# A nanobody against a GDSL esterase/lipase

The starting design is a 122-residue nanobody that sits on a largely helical surface of a GDSL esterase/lipase from flowering plants (Mesangiospermae). All structures and changes in binding described here come from computational prediction, not from experiment.

Target, possibly one domain of the protein: MACTKPSKCDPDYSLQREQPRTRQIFLQEASSEVHRIFASDIIRRLYSLGARRIGVTSLPPMGCLPASVTLFGGGNAGCVERLNNDSLAFNRKLGAAADAVKRRRPDLKLVVFDIYQPLLDLVNNPTSAGFFESRRACCGTGTIETSVLCHQGAPGTCSNATGYVFWDGFHPTDAANRELADALLLQGLQLIA

Starting nanobody, numbered sequentially rather than by an antibody scheme: DVQLVESGGGLVQPGGSLRLSCAASGRTFSIIIYGWFRQAPGKEREFIGAIGRRLNLTYYALSEKGRFTISRDNSKNTLYLQMNSLRPEDTAVYYCAAIDRFAGKGELFQYWGQGTLVTVSS

Backbone model:
């Protein structure tokens, strides 16, 4: 599967690497390489089945996820710059791979949808889109909770998620996802033209 | 439900500039994207570009070459198309259009204005 859901790219990486800091680093490096390889294979397979219009989503600014800021921010309030740079490096490699596939298959309309800048804009200017909280998640303490830690009644969970960019440590709220979907639709117009 | 009205068209000399406006009225809260199109005599309708209603994002079709700029003023529910360095081949009827979040199965752009004529000629 291509990396079409940014929240699934980092924490769900199943391929782990042995290193001195394996568990804390594996999400960054392994996620980037695995998703790049997986996206290329998926695109080639879809083309062989007759697909001629394909969209693949970039990584988001991973350093802006509440869990990333909590685990790797070192007490800083802003996004973790190193992780955002990793996302940008991945996105450049994804773009190059997509260009190579298009060059070999000139009848393929292939778009790499940029989710990086739209989510970064929501984080940096939340009020312009009707959000009041873009640093902490609604669920739990708003820092690292996700999945099994995010349930009805988790202590600290906000009363109304519509004003939050993030639902949990890794995932946008439904309201934020609607804004992101609108931005992706705008980019998708090039697939129609 | 949503009405779009273009204005600002007219006769302009080659190399000149013109600013088109598109006033939106009605249930505009459901609109997610505004777009500009044009149709020259005897040609297919051509997509110029689009802008998000809430997000500060624009997309331009590749034929744009940077001469046209799309902007909006949400306080006036108005979409703009600034056209610079106009050429005779820019002569066309210009349409604004909108994508509705709640639209059914029809075409992607559900609402259209009646168009405004731009003529570029000496």

The nanobody's Ile33, Phe47, Tyr59, Ile99 and Phe109 gather around a hydrophobic patch formed by target Leu185, Leu186 and Leu189. Beside it lies an acidic edge, where binder Arg54 forms a salt bridge with Glu179 and binder Arg101 another with Asp182. Ile32 of CDR1 also rests on target Asp182, and Leu57 of CDR2 on target Ala183.

## Round 1

Arg54→Lys + Leu57→Asn + Tyr59→Phe + Ile99→Pro scores far below the starting design, which remains the incumbent. The variant has no reliable pose. Asparagine puts a polar group where leucine meets target Ala183, and proline may distort CDR3 beside target Leu185, but neither can be singled out.

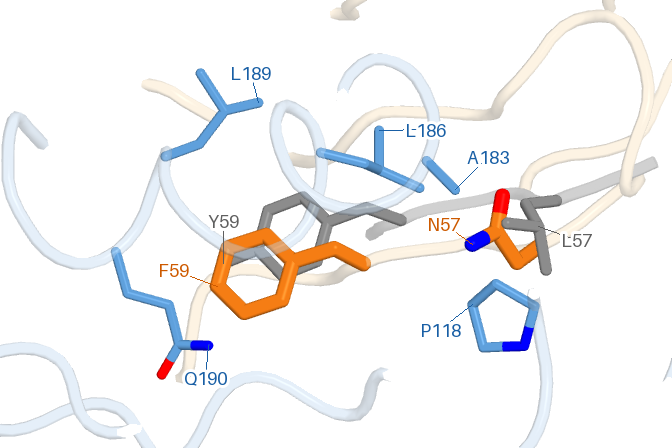
Tyr59→Phe and Leu57→Asn, with old side chains in gray, new ones in orange, and target Pro118, Ala183, Leu186, Leu189 and Gln190 in blue. Only one of the repeated predictions is pictured each time, with dashes for its possible hydrogen bonds; only those that persist from model to model count as bonds in the text.

## Round 2

With Ile33→Tyr + Leu55→Val + Ile99→Glu + Arg101→Leu, predicted affinity falls sharply. The new contacts are uncertain, but the old ones suggest causes. Leucine cannot keep the salt bridge to target Asp182, glutamate brings a charge toward target Leu185, and tyrosine may crowd the leucine patch.

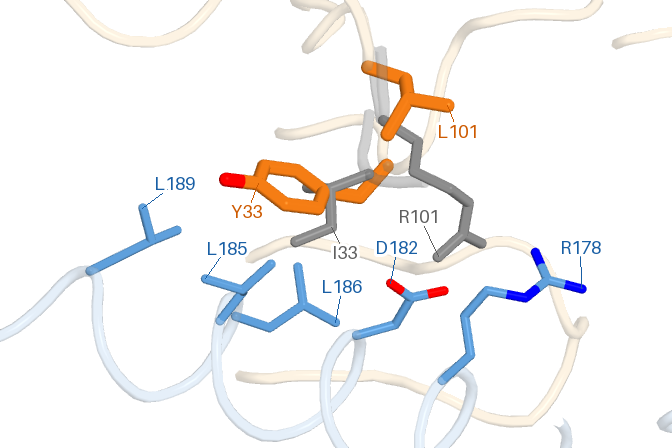
Ile33→Tyr and Arg101→Leu beside target Arg178, Asp182, Leu185, Leu186 and Leu189.

## Round 3

Arg54→Lys alone scores level with the incumbent and is not kept. Lysine retains the packing and salt bridge with target Glu179 but loses arginine's hydrogen bond to the backbone of target Ala129. That bond therefore appears dispensable.

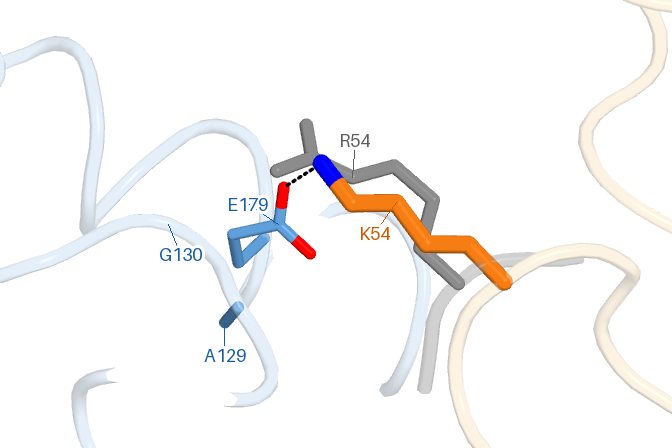
Arg54→Lys with target Ala129, Gly130 and Glu179.

## Round 4

The predicted effect of Ala50→Phe + Arg54→Lys + Ile99→Trp + Arg101→Tyr is strongly negative. The nanobody cannot be placed with confidence. Since Lys54 is tolerated alone, suspicion falls on the aromatics: Phe50 and Trp99 may overfill the space against the target's leucines, and Tyr101 removes the charge that pairs with target Asp182.

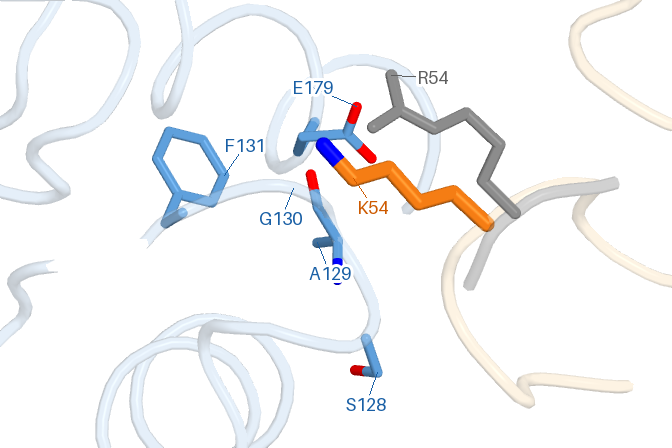
Arg54→Lys, with the variant laid onto the incumbent's pose, near target Ser128, Ala129, Gly130, Phe131 and Glu179.

## Round 5

Arg54→His leaves predicted affinity about where it is, so arginine stays. Histidine packs against target Glu179 and hydrogen-bonds to it, giving up both the salt bridge and the bond to target Ala129. A polar partner for this glutamate seems to suffice, even without a full positive charge.

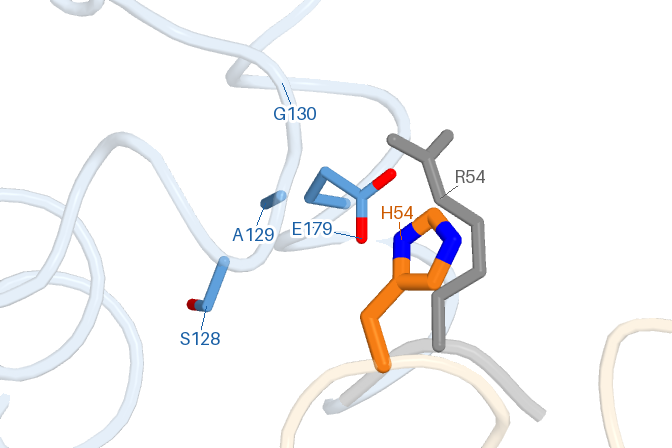
Arg54→His among target Ser128, Ala129, Gly130 and Glu179.

## Round 6

Ile99→Met is expected to hurt binding. Isoleucine in CDR3 lies against target Leu185, whereas the methionine variant yields no trustworthy pose. Both side chains are hydrophobic, so shape probably matters: the compact, branched isoleucine may support this contact or its own loop better than a flexible chain does.

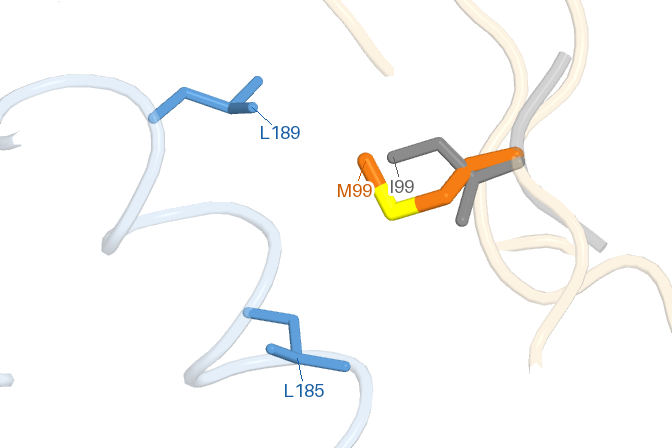
Ile99→Met facing target Leu185 and Leu189.

## Round 7

Ile32→Val + Tyr34→Trp + Ala103→Glu + Gln110→Glu has a neutral predicted effect, and the incumbent stands. Valine rests on target Asp182 as isoleucine does, and the other three positions make no lasting contact before or after. These mutations are probably tolerated because they spare the working contacts.

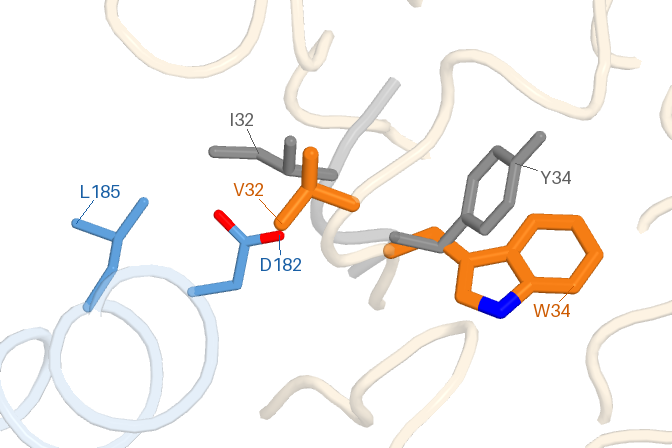
Ile32→Val and Tyr34→Trp near target Asp182 and Leu185.

## Round 8

With Gly52→Leu, predicted affinity rises, and the variant becomes the incumbent. Glycine in CDR2 only grazes target Leu186, while leucine lies across target Asp182, Ala183 and Leu186. The likely benefit is that a nonpolar side chain fills empty space against the helix. Its neighbors adjust too: binder Leu55 now packs against target Leu122, and binder Leu57 leaves target Ala183.

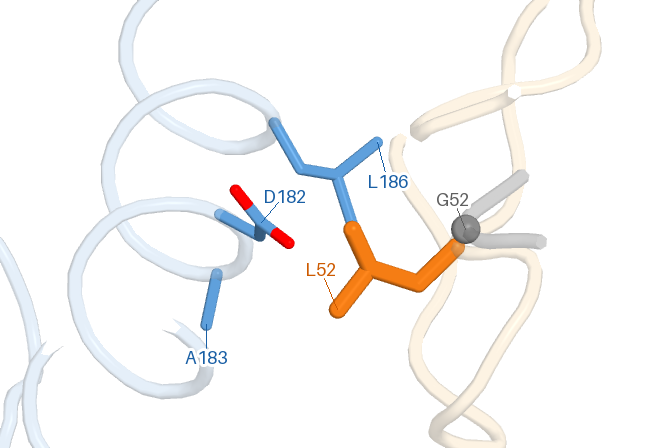
Gly52→Leu against target Asp182, Ala183 and Leu186.

## Round 9

Asn56→Pro scores about the same as the new incumbent and is set aside. Neither residue holds a steady contact with the target. CDR2 appears to accept proline's restricted backbone here without gaining from it.

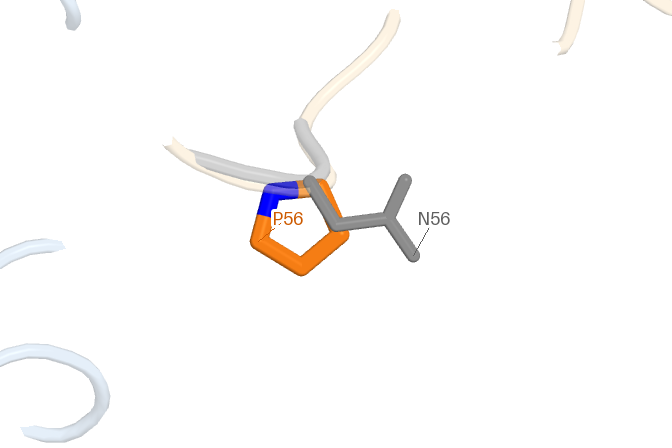
Asn56→Pro, with no target residue close enough to be drawn.

## Round 10

Arg54→Asn + Leu55→Ile + Leu57→Trp + Tyr59→Trp scores far below the incumbent. In the incumbent, these CDR2 residues span target Pro118, Leu122, Ala129, Glu179, Leu186 and Gln190. Two tryptophans may be too bulky, and asparagine too short to reach Glu179, but without a dependable pose the cause stays open.

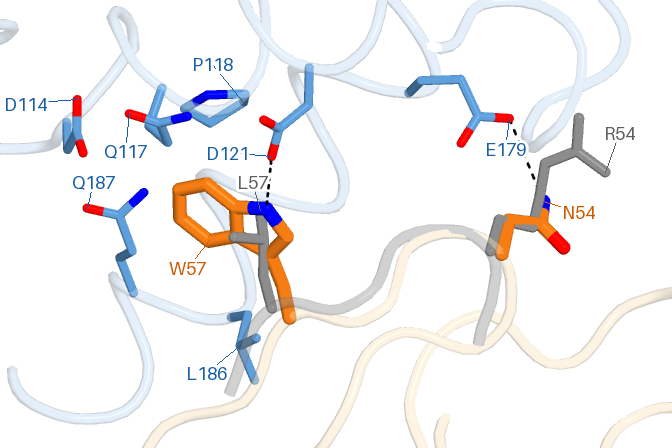
Leu57→Trp and Arg54→Asn with target residues including Pro118, Asp121, Glu179, Leu186 and Gln187.

## Round 11

Predicted affinity falls steeply with Ile33→Met + Arg54→Ala + Thr58→Ala + Phe109→Arg. No clear binding arrangement emerges. Arginine puts a charge where phenylalanine meets target Leu189, Ala54 offers nothing polar to target Glu179, and methionine replaces a branched residue on target Leu185 and Leu186. Any of these could contribute.

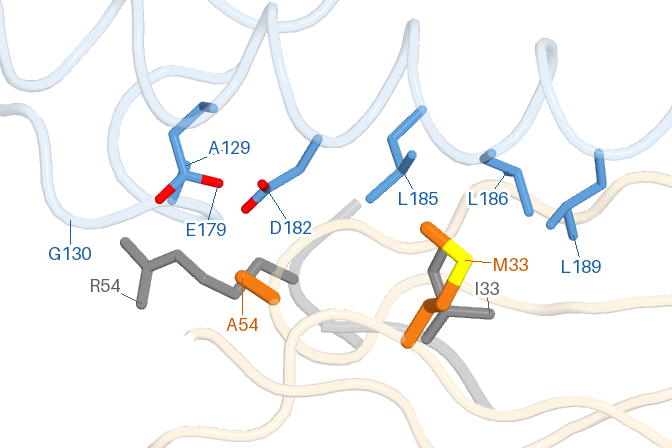
Ile33→Met and Arg54→Ala with target residues including Ala129, Glu179, Leu185 and Leu186.

## Round 12

Thr58→Ser is expected neither to help nor to hurt, and is not adopted. Both residues merely brush target Leu186, so threonine's extra methyl group seems to add little.

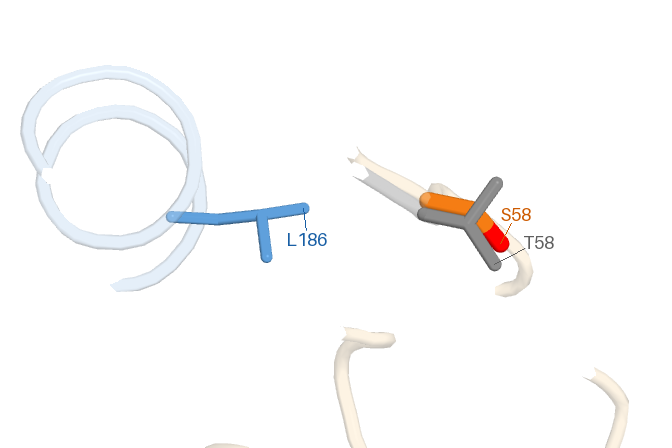
Thr58→Ser beside target Leu186.

## Round 13

The predicted effect of Leu57→Met is positive, and it joins Leu52 in the incumbent. Leu57 packs only against target Pro118. Methionine keeps that contact and also reaches target Ala183, Leu186 and Gln187. Its longer, unbranched chain seems suited to spanning the two helical regions, in contrast to its poor showing at binder position 99.

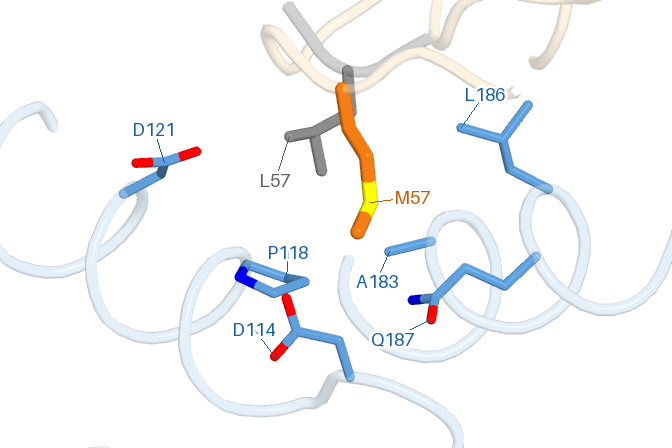
Leu57→Met among target Asp114, Pro118, Asp121, Ala183, Leu186 and Gln187.

## Round 14

Ile31→Lys + Ile32→Val + Met57→Leu + Gly104→Asp scores below the incumbent. Leucine at position 57 again holds only target Pro118, giving up Ala183, Leu186 and Gln187. Val32 keeps its contact with target Asp182, and positions 31 and 104 have no stable contact either way.

The reversal at 57 is the likeliest cause, given round 13. The loss comes even though binder Leu108 now meets target Ile192 and binder Arg101 no longer sits close to the like charge of target Arg178.

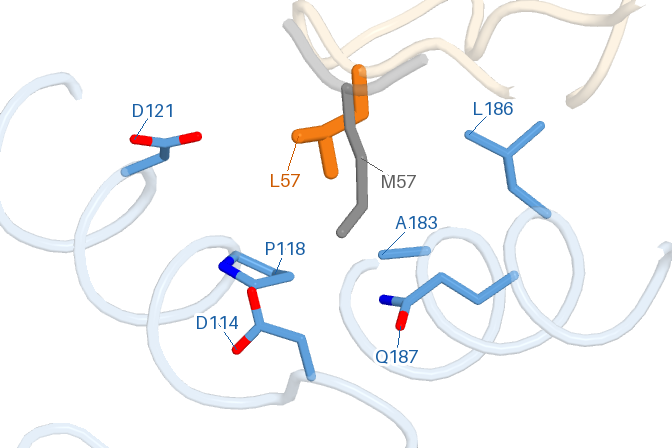
Met57→Leu among target Asp114, Pro118, Asp121, Ala183, Leu186 and Gln187.

## Round 15

Thr58→Ser, now alongside Met57, makes no appreciable difference to predicted affinity, and threonine stays. Position 58 still only skims target Leu186. Binder Tyr59 loses its packing against target Leu189, apparently at little cost.

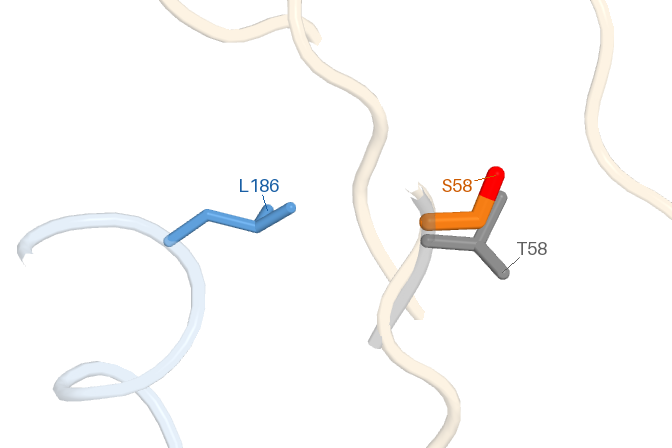
Thr58→Ser next to target Leu186.

## Round 16

Asn56→Pro + Thr58→Ser + Lys105→Ser + Gln110→Ala scores above the incumbent and replaces it. Proline packs against target Asp121, which asparagine hardly reaches. Ser58 remains at the fringe of target Leu186, and CDR3 positions 105 and 110 make no persistent contact before or after.

The proline contact is a plausible contributor, yet the same mutation is neutral in round 9, before Met57 is present. The gain could depend on that neighbor or on indirect effects of the other mutations, so it belongs to the set as a whole.

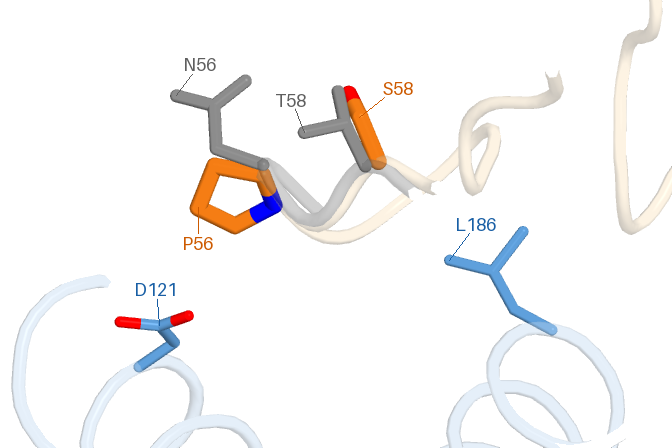
Asn56→Pro and Thr58→Ser with target Asp121 and Leu186.

## The final design

The best design carries Gly52→Leu + Asn56→Pro + Leu57→Met + Thr58→Ser + Lys105→Ser + Gln110→Ala. It scores far above the starting design, and its interface is predicted with confidence.

Final sequence: DVQLVESGGGLVQPGGSLRLSCAASGRTFSIIIYGWFRQAPGKEREFIGAILRRLPMSYYALSEKGRFTISRDNSKNTLYLQMNSLRPEDTAVYYCAAIDRFAGSGELFAYWGQGTLVTVSS

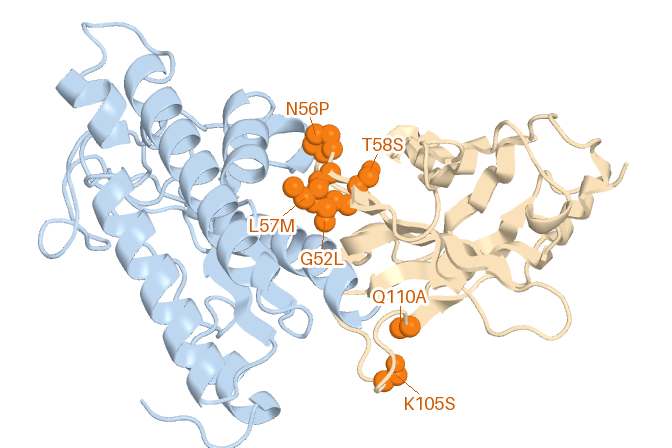
The whole final complex, with the target in pale blue, the nanobody in pale orange and the side chains that differ from the start as orange spheres.

## What this target wants from a binder

The predictions favor closely fitted hydrophobic cover for target Leu185, Leu186 and Leu189, supplied by binder Ile33, Phe47, Tyr59 and Ile99, with isoleucine preferred to methionine at 99. The clearest gains come from extending this cover through CDR2: leucine at 52 fills space against the helix, and methionine at 57 reaches from target Pro118 to Gln187. Binder Leu55 and Pro56 continue the packing over target Pro118, Asp121 and Leu122, although proline is favored only in combination.

At the acidic edge, the favored designs keep Arg101 opposite target Asp182, though this arginine is never changed alone. Binder position 54 accepts arginine, lysine or histidine as a partner for target Glu179, and position 32 accepts isoleucine or valine.

The predictions disfavor combinations that bring charge or larger aromatic rings onto the leucine patch, or that strip the acidic residues of their partners. Those warnings rest on grouped mutations, so the safer course is to preserve the existing core and add nonpolar reach where a side chain falls short of the target.